# Tuning an antibody Fv against a Herbaspirillum DUF6471 protein

The target is a DUF6471 domain-containing protein from Herbaspirillum, and the sequence here may be just one domain of it. Its binding site combines helical surfaces with neighboring loops, mixing charged and hydrophobic side chains.

Target sequence: MSESHSPWIGLTARIVRVVLARQDVSYAKLVSGLAELGYVDDEKPLAARVSMGRIRLSLLLQIMKVANCPVPLLWREALSAEDVSVTEQEQWEFRASRVIAAEMSQCPLATVDEVTHKLVALGAGHTEKTLANQIHSGEMFLPVFLRFAVILRSPSLALFVDYSELLDVAAMEMRANEVDGS

Starting Fv: VH: EVQLVESGPALVKPTQTLTLTCSFSGFSLSTFLVGVSWIRQPPGKALEWLALIQRVPNSDYITYSSSLKTRLTISKDTSKSQVVLTMTNMDPVDTATYYCARVRRSKSVIVDIIDLWGRGTLVTVSS VL: QPVLTQPPSASGTPGQRVTISCSGSSSNLRNYYISWYQQVPGTAPKLLIYGNSNRPSGVPDRFSGSKSATSASLAISGLQSEDEADYYCAAGKIVISPPVVFGGGTKLTVL

Predicted starting complex, target first:
């Protein structure tokens, strides 16, 4: 089946497939393992969600946990974080917010306003206020997180996707916005 | 001390291929997001960007001026601390001073900058 | 890509403030960072301002930059004779590139 028309969605789907393929994890094993982490879905709905880019960063982290996938060194402390006052799914959103914070810490002079402005320029499809809330909450969809990683010049996703492809997609998005808005 | 020095022929005949070498010291093209850009300046005229090679994880990211990209090739030799620009089918309008310059990420804002330039080398394309 | 338009010349007397403009006449500059370069005749360009308003180490604070949605400005206060040079603005996309578009340059004369 063809990928979606957005190149960010295609990269999202590829990252998930790379994680699963490297660890020889089927969608059946993935669904079973995700249920143990508090995320309940069936194989076909999950595969569709991945192909349409409708997965959150928290779900990628759960997928990487189920697959026993090596993680970026920068994320290791974030993935060990616990908040005893929240549900299991909320734990993974909390860990996602810690991953985002760890990435931001590598650019200590970068501001949330600067990052959200650039996310809009890369076609994130939300207001700057909404994107700021996602940065703080960890409730960020993976296609938005890919933009976030490019903006911060983060090498973390290079474990799963060629960094040059991330830059090419970002360049393509910037050119498309010039044509439409210029 | 960080330095970049351009070298190549001072005179080229029309249709020939120009090869320019940027020899640098004080930094490495193995460093993430460090790169070299080529810029030219025809006598008495404005600066014109030509090409960029920039380090990314496990690779280099290469971009060219859209109007000149069919004539340009940029490459590096990390062991010699050199970047090479090749420009085919030279014409008298390509007479210019050619600069190489360091590109890196600024820590103050999340932007790539051209922060240091070589002294330039004049290339004259004969009529 | 924007076309960056600068006045071809500017002048001032020692001690005065001079402003050099850079306008994006064919597109807005909202998604671009502006850099400024000083080029003394016969020498290579030198970075003065990057990211619209930031000075690299070693550039005096009498140089300042600003940007709006459609234009950018370089201001030089306390003008000195050694400030006589050509000044270029340059634009790079705010996410993914260094400056890849240059303005036509402004020749500053100090009277």
């Amino acid at each position: 089946m063809s990928e979606s028309h957005s190149p960010w969605i295609g990269l999202t789907a590829r990252i998930v497939r790379v994680v699963l393929a490297r660890q020889d994890v089927s969608y059946a094993k993935l669904v079973s393992g995700l249920a143990e982490l508090g995320y309940v879905d069936d194989e076909k709905p999950l595969a569709a969600r991945v192909s349409m880019g409708r997965i959150r960063l928290s779900l990628l982290l759960q997928i990487m946990k189920v697959a026993n996938c090596p993680v970026p060194l920068l994320w290791r402390e974030a993935l060990s974080a616990e908040d005893v006052s929240v549900t299991e799914q909320e734990q993974w959103e909390f860990r996602a917010s810690r991953v985002i914070a760890a990435e931001m810490s590598q650019c200590p002079l970068a501001t949330v306003d600067e990052v959200t402005h650039k996310l809009v320029a890369l076609g994130a499809g939300h207001t700057e206020k909404t994107l700021a809330n996602q940065i703080h909450s960890g409730e960020m969809f993976l296609p938005v997180f890919l933009r976030f990683a490019v903006i911060l010049r983060s090498p973390s996703l290079a474990l799963f996707v060629d960094y040059s492809e991330l830059l090419d997609v970002a360049a393509m998005e910037m050119r498309a916005n010039e044509v439409d808005g210029s | 001390e960080v330095q970049l020095v351009e070298s190549g022929p001072a005179l080229v005949k029309p249709t020939q291929t120009l090869t320019l070498t940027c020899s640098f010291s004080g930094f490495s093209l193995s460093t993430f997001l460090v790169g070299v850009s080529w810029i030219r300046q025809p006598p008495g005229k404005a600066l014109e960007w030509l090409a960029l090679i920039q380090r990314v994880p496990n690779s280099d990211y290469i971009t060219y001026s859209s109007s000149l990209k069919t004539r340009l090739t940029i490459s590096k030799d990390t062991s010699k601390s050199q970047v090479v620009l090749t420009m085919t089918n030279m014409d008298p309008v390509d007479t210019a001073t050619y600069y190489c310059a360091r590109v890196r990420r600024s820590k103050s804002v999340i932007v790539d900058i051209i922060d240091l330039w070589g002294r330039g080398t004049l290339v004259t394309v004969s009529s | 890509q924007p076309v960056l338009t600068q006045p071809p010349s500017a002048s001032g007397t020692p001690g005065q403030r001079v402003t050099i403009s850079c306008s994006g006449s064919s597109s807005n500059l909202r998604n671009y960072y502006i850099s400024w370069y000083q080029q003394v005749p016969g020498t290579a360009p030198k970075l003065l301002i990057y990211g619209n308003s930031n000075r690299p180490s070693g550039v005096p604070d009498r140089f300042s930059g600003s940007k709006s949605a459609t234009s950018a400005s370089l201001a030089i206060s306390g003008l000195q004779s050694e400030d006589e040079a050509d000044y270029y603005c340059a634009a790079g996309k705010i996410v993914i590139s260094p400056p890849v578009v240059f303005g036509g340059g402004t020749k500053l004369t100090v009277l």

Numbering runs sequentially along each chain, without an antibody numbering scheme. Binder residues are labeled heavy-chain or light-chain, and each candidate is compared with the baseline, meaning the best design so far. Every structure, gain, loss and tie here is a computational estimate, not a measurement.

## The heavy-chain loops

The first candidate combines heavy-chain Y to K at position 61 with heavy-chain I to W at position 110. Honestly, this mutant looks like a big step backward in predicted binding. In the baseline, heavy-chain Y61 lies against target S164 and L167 and hydrogen-bonds to D168, while heavy-chain I110 sits against target A110, E114 and L152. The mutant cannot be placed reliably on the target. Losing the ring or adding bulk could each be responsible.

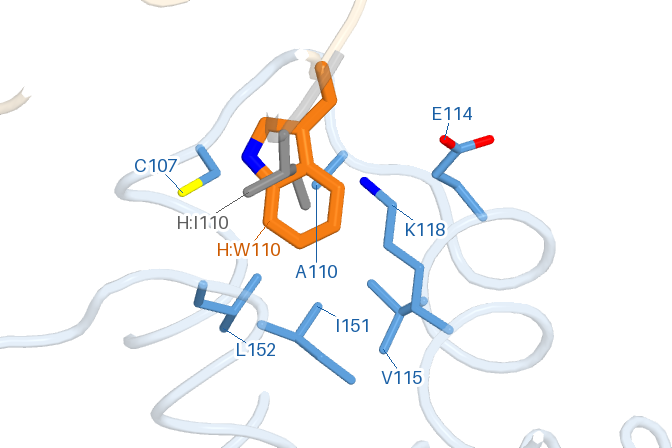
Heavy-chain I to W at position 110 near target A110, E114, K118 and L152, with the old side chain gray, the new one orange and target residues blue. Throughout, dashed lines are the polar contacts of just the one model drawn; the text follows the consensus of the predictions, so the two can differ.

Heavy-chain P to D at position 57 is scored against the baseline, and its predicted binding is far worse. The proline nestles among target P155, A158 and Y163. Aspartate keeps only Y163, adding a hydrogen bond to its backbone. That seems a poor trade for a compact, rigid ring on a mostly nonpolar patch.

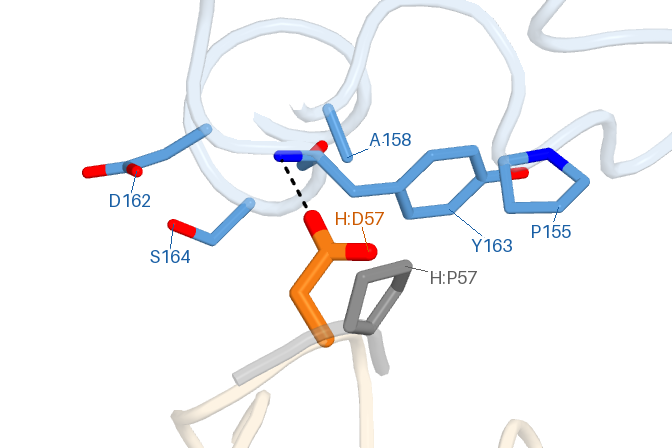
Heavy-chain P to D at position 57, with target P155, A158 and Y163.

## The light chain around target K118 and M174

Light-chain Y to D at position 33 is a predicted loss for binding. The tyrosine in CDR-L1 hydrogen-bonds to target E114 and K118 and rests against the lysine. Aspartate could pair with lysine in principle, but this short side chain hardly reaches it. Light-chain I94 also loses its backbone hydrogen bond to target K118.

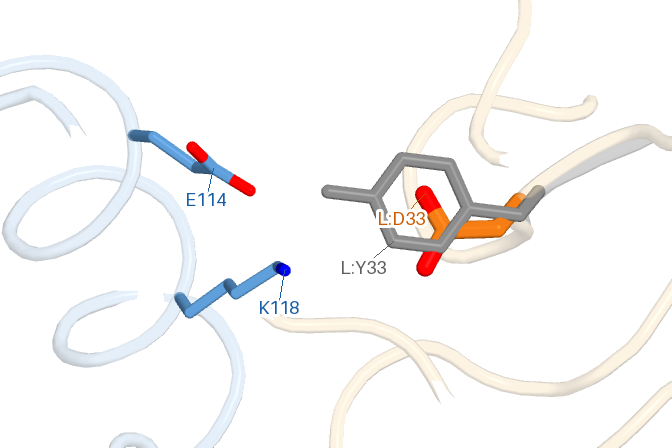
Light-chain Y to D at position 33, with target E114 and K118.

With heavy-chain S to G at position 108 and light-chain K to L at position 93, the binder is predicted to grip more tightly. The leucine gives up the lysine's salt bridge to target E178 but stays against M174, a natural partner for a hydrophobic side chain. Heavy-chain position 108 only brushes target L109 before and after. Neither mutation can be credited alone, and both enter the baseline.

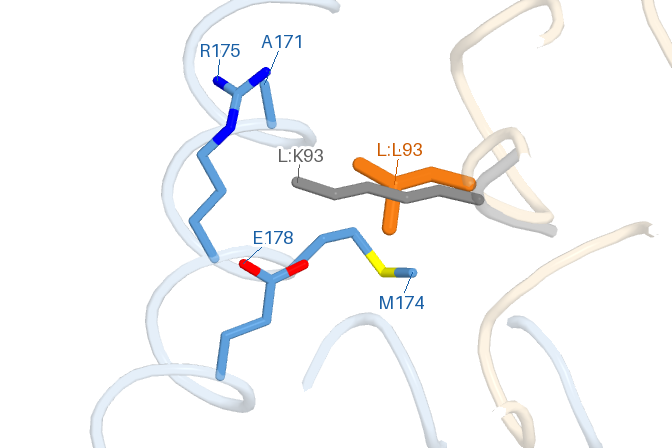
Light-chain K to L at position 93, with target M174 and E178.

Next come heavy-chain N to H at position 58 and light-chain Y to R at position 33. This mutant looks like a step backward in modeled binding. Either heavy-chain residue just grazes target A158. The arginine, however, replaces tyrosine's hydrogen bonds with a positive charge beside target K118. Repulsion is a plausible cause, though the paired mutation leaves that unproven.

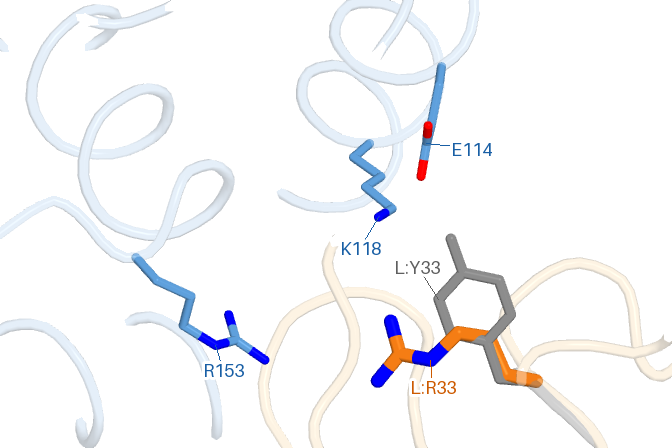
Light-chain Y to R at position 33, with target E114, K118 and R153.

Against the baseline, light-chain V to W at position 95 is judged worse in computed binding. This CDR-L3 valine fits among target K118, L122, I151 and M174, and its backbone hydrogen-bonds to R153. Tryptophan keeps those side-chain neighbors and adds A121, but the bond to R153 goes, as does the one from light-chain I94 to target K118. The larger ring probably nudges the loop out of position.

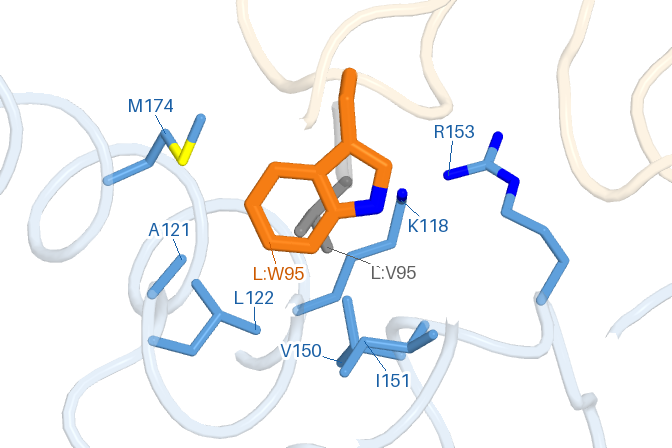
Light-chain V to W at position 95, with target K118, A121, L122, I151 and R153.

## CDR-H3 and the flanking contacts

Heavy-chain I to L at position 110 is predicted to be binding-neutral. Leucine retains target C107 and A110 and the backbone hydrogen bond to K118, while exchanging L152 and R153 for E114. The spot apparently accepts either aliphatic shape. The baseline keeps isoleucine.

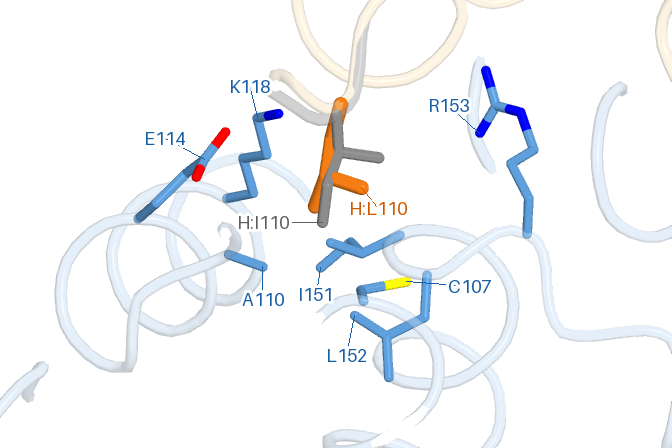
Heavy-chain I to L at position 110, with target C107, A110, E114, K118 and L152.

With heavy-chain I to V at position 113, the binder is expected to hold on about as tightly. Neither residue makes lasting contact with the target, so trimming a methyl group plausibly matters little. The mutation is not kept.

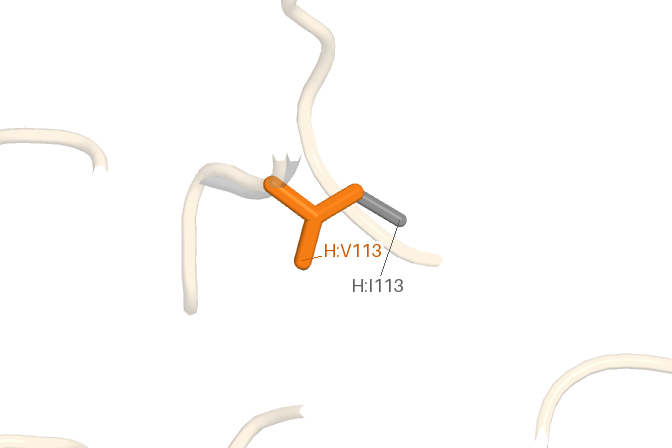
Heavy-chain I to V at position 113, with no target residue close enough to draw.

The light-chain Y to L mutant at position 32 looks like a step backward for predicted affinity. Tyrosine lies against target E178 and hydrogen-bonds to it, whereas leucine has no donor and only skims M174. The pose also shifts, with heavy-chain F32 leaving target P155 and Y163. The tyrosine may therefore help orient the whole Fv.

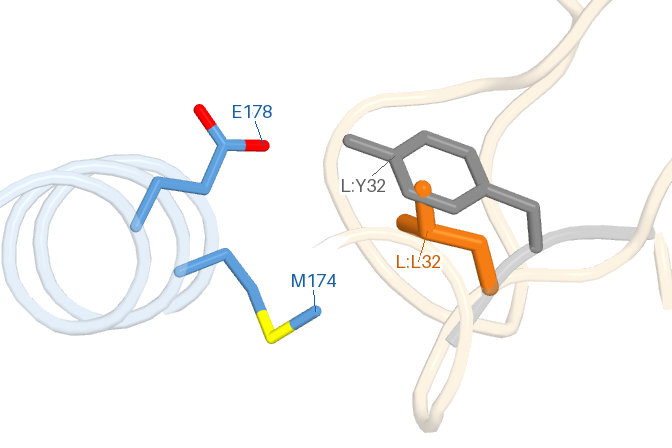
Light-chain Y to L at position 32, with target M174 and E178.

Heavy-chain L to W at position 33 comes out roughly equivalent to the baseline in computed binding. Leucine touches target R153, and tryptophan extends to Y163 and L167 as well. But neighboring heavy-chain F32 loses target R153 and Y163, so the ring seems mostly to redistribute contact. Leucine stays.

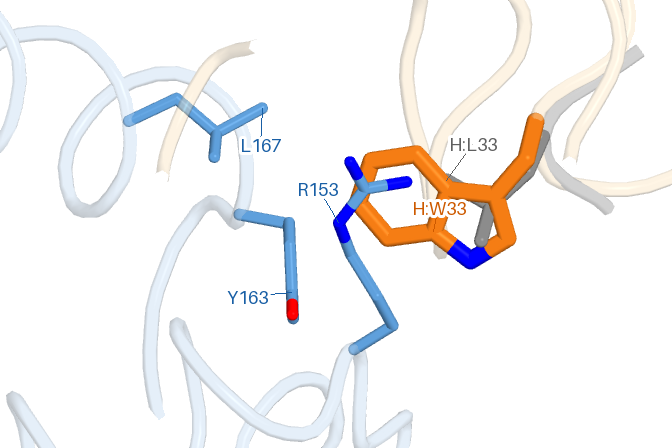
Heavy-chain L to W at position 33, with target R153, Y163 and L167.

Heavy-chain R to T at position 105 plus light-chain I to F at position 96 is binding-neutral in the prediction. Threonine largely gives up the arginine's contact with target R153, while phenylalanine adds target L167 to isoleucine's A170 and A171. These effects may cancel, or both may be small. Neither mutation is carried forward.

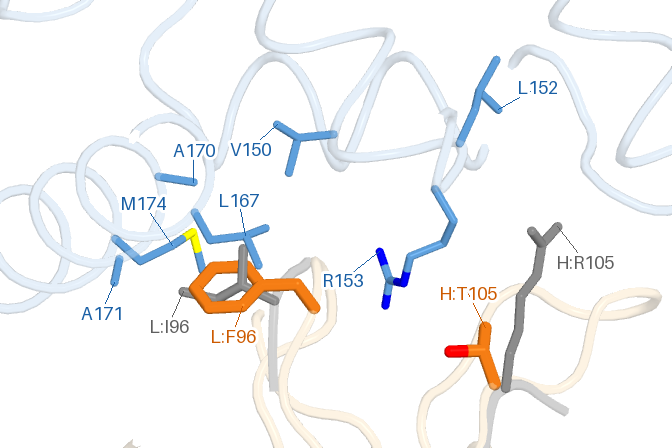
Light-chain I to F at position 96 and heavy-chain R to T at position 105, with target R153, L167, A170 and A171.

With heavy-chain L to Y at position 33 and light-chain I to M at position 94, the modeled grip is far weaker. Tyrosine adds contact with target Y163 and a hydrogen bond to the R153 backbone, displacing heavy-chain F32 from both. Methionine reaches target H117 and M174 but loses the backbone hydrogen bond to K118. Since tryptophan is tolerated at heavy-chain position 33, bulk alone is an unlikely explanation, and the contacts don't settle which mutation hurts.

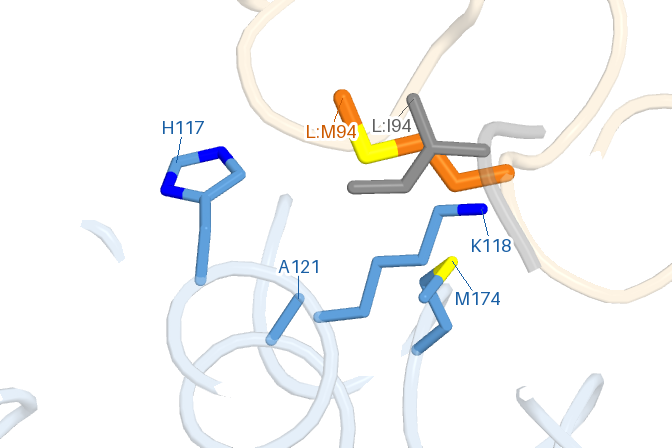
Light-chain I to M at position 94, with target H117, K118, A121 and M174.

## The CDR3 loops and their neighbors

Honestly, the light-chain G to N mutant at position 92 looks like an improvement in predicted binding. Neither residue steadily touches the target. Elsewhere, heavy-chain R105 regains a hydrogen bond to the target L152 backbone, while light-chain I94 loses its bond to target K118. Those contacts don't explain the gain, though replacing a flexible glycine could steady CDR-L3. The asparagine joins the baseline.

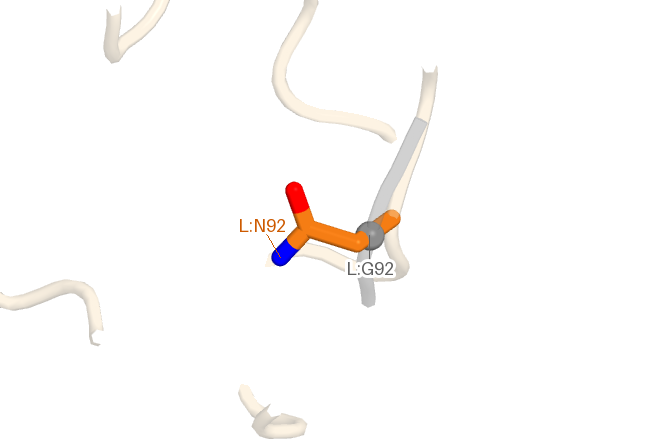
Light-chain G to N at position 92, with no target residue close enough to draw.

Heavy-chain P to Y at position 57, together with light-chain Y to F at position 32, is judged far worse in computed binding. The new tyrosine covers target P155 and A158 but loses Y163. Phenylalanine stays against target E178 without the hydroxyl needed to hydrogen-bond. Both positions have suffered from single mutations, so either could contribute.

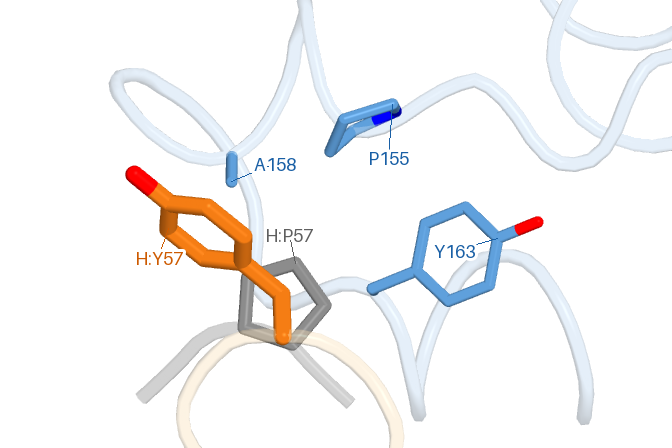
Heavy-chain P to Y at position 57, with target P155, A158 and Y163.

Heavy-chain V to R at position 109 is a predicted gain for binding. Valine scarcely meets target E114, while the longer arginine lies against target L109, with no salt bridge evident. Heavy-chain G108 now forms a backbone-to-backbone hydrogen bond with that leucine, and heavy-chain R105 bonds to the target I151 backbone. Better seating of CDR-H3 probably outweighs heavy-chain R105 approaching the like-charged target R153. The mutation enters the baseline.

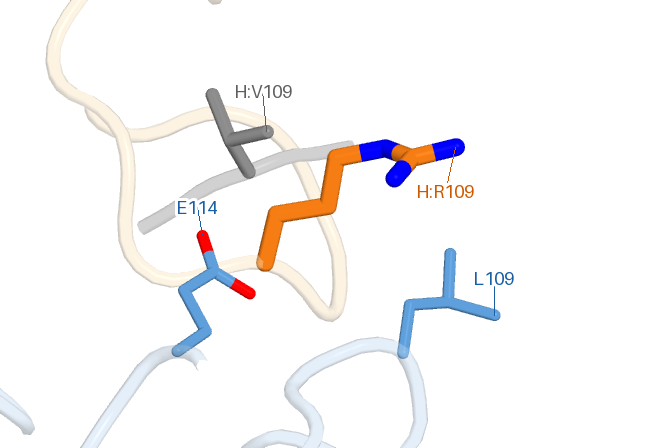
Heavy-chain V to R at position 109, with target L109 and E114.

Light-chain Y to D at position 33 returns on this baseline, and the binder is predicted to grip about as tightly. Aspartate again hardly reaches target K118. This time, though, the tyrosine has no hydrogen bond to target E114 to lose, and new contacts appear, including a hydrogen bond from heavy-chain S59 to target S164. That may explain why the earlier penalty vanishes. Tyrosine stays.

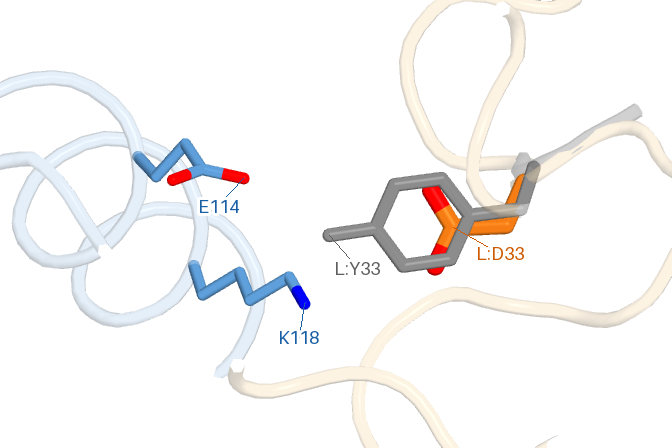
Light-chain Y to D at position 33 on the updated baseline, with target E114 and K118.

The heavy-chain Y to G mutant at position 61 looks like a step backward in expected affinity. Glycine gives up the packing against target S164 and L167 and the hydrogen bond to D168. Heavy-chain F32 and P57 also lose contacts, suggesting that the tyrosine braces this side of the interface.

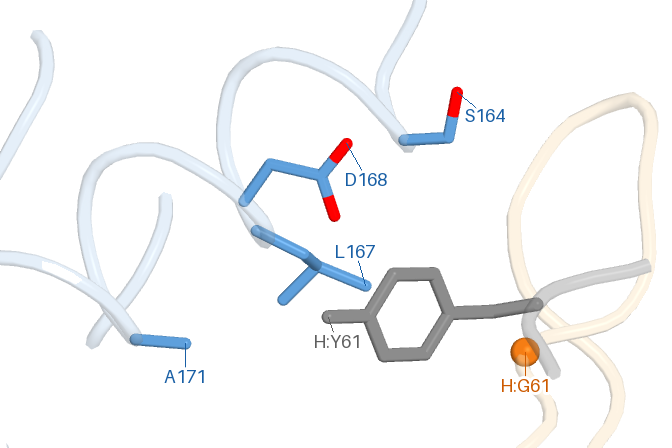
Heavy-chain Y to G at position 61, with target S164, L167 and D168.

## What this target wants

The best design carries heavy-chain S to G at position 108 and V to R at position 109, plus light-chain G to N at position 92 and K to L at position 93. Its predicted binding is far better than the start's, with a confidently modeled interface.

Final Fv: VH: EVQLVESGPALVKPTQTLTLTCSFSGFSLSTFLVGVSWIRQPPGKALEWLALIQRVPNSDYITYSSSLKTRLTISKDTSKSQVVLTMTNMDPVDTATYYCARVRRSKGRIVDIIDLWGRGTLVTVSS VL: QPVLTQPPSASGTPGQRVTISCSGSSSNLRNYYISWYQQVPGTAPKLLIYGNSNRPSGVPDRFSGSKSATSASLAISGLQSEDEADYYCAANLIVISPPVVFGGGTKLTVL

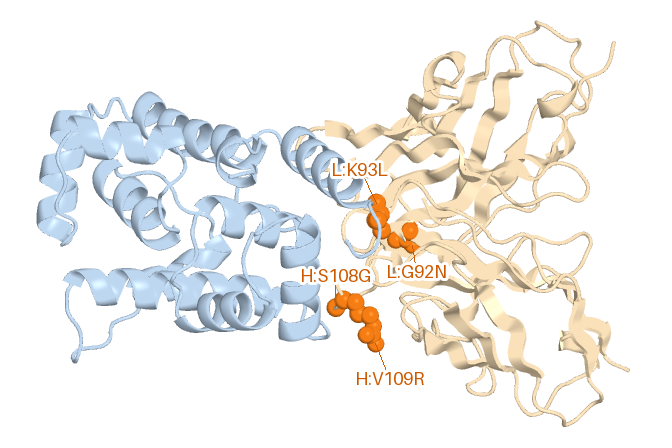
The final complex, with the target pale blue, the binder pale orange and side chains that differ from the start as orange spheres.

The predictions favor tyrosines at heavy-chain position 61 and light-chain position 32, where a ring and hydroxyl meet target D168 and E178. They favor proline at heavy-chain position 57 against target P155, A158 and Y163, and a compact valine at light-chain position 95 beside target L122 and I151. Heavy-chain position 110 takes isoleucine or leucine, its backbone bonding to target K118. Heavy-chain D112 pairs with target R153 in both the starting and final models, though it is never varied.

Around that core, the predictions favor arginine at heavy-chain position 109 against target L109, asparagine at light-chain position 92 and, as a pair, heavy-chain G108 with light-chain L93. Tyrosine is the safest choice at light-chain position 33, although its value depends on the background. The modeled results argue against charge at heavy-chain position 57, bulk that disturbs the CDR-L3 backbone and, more tentatively, positive charge beside target K118.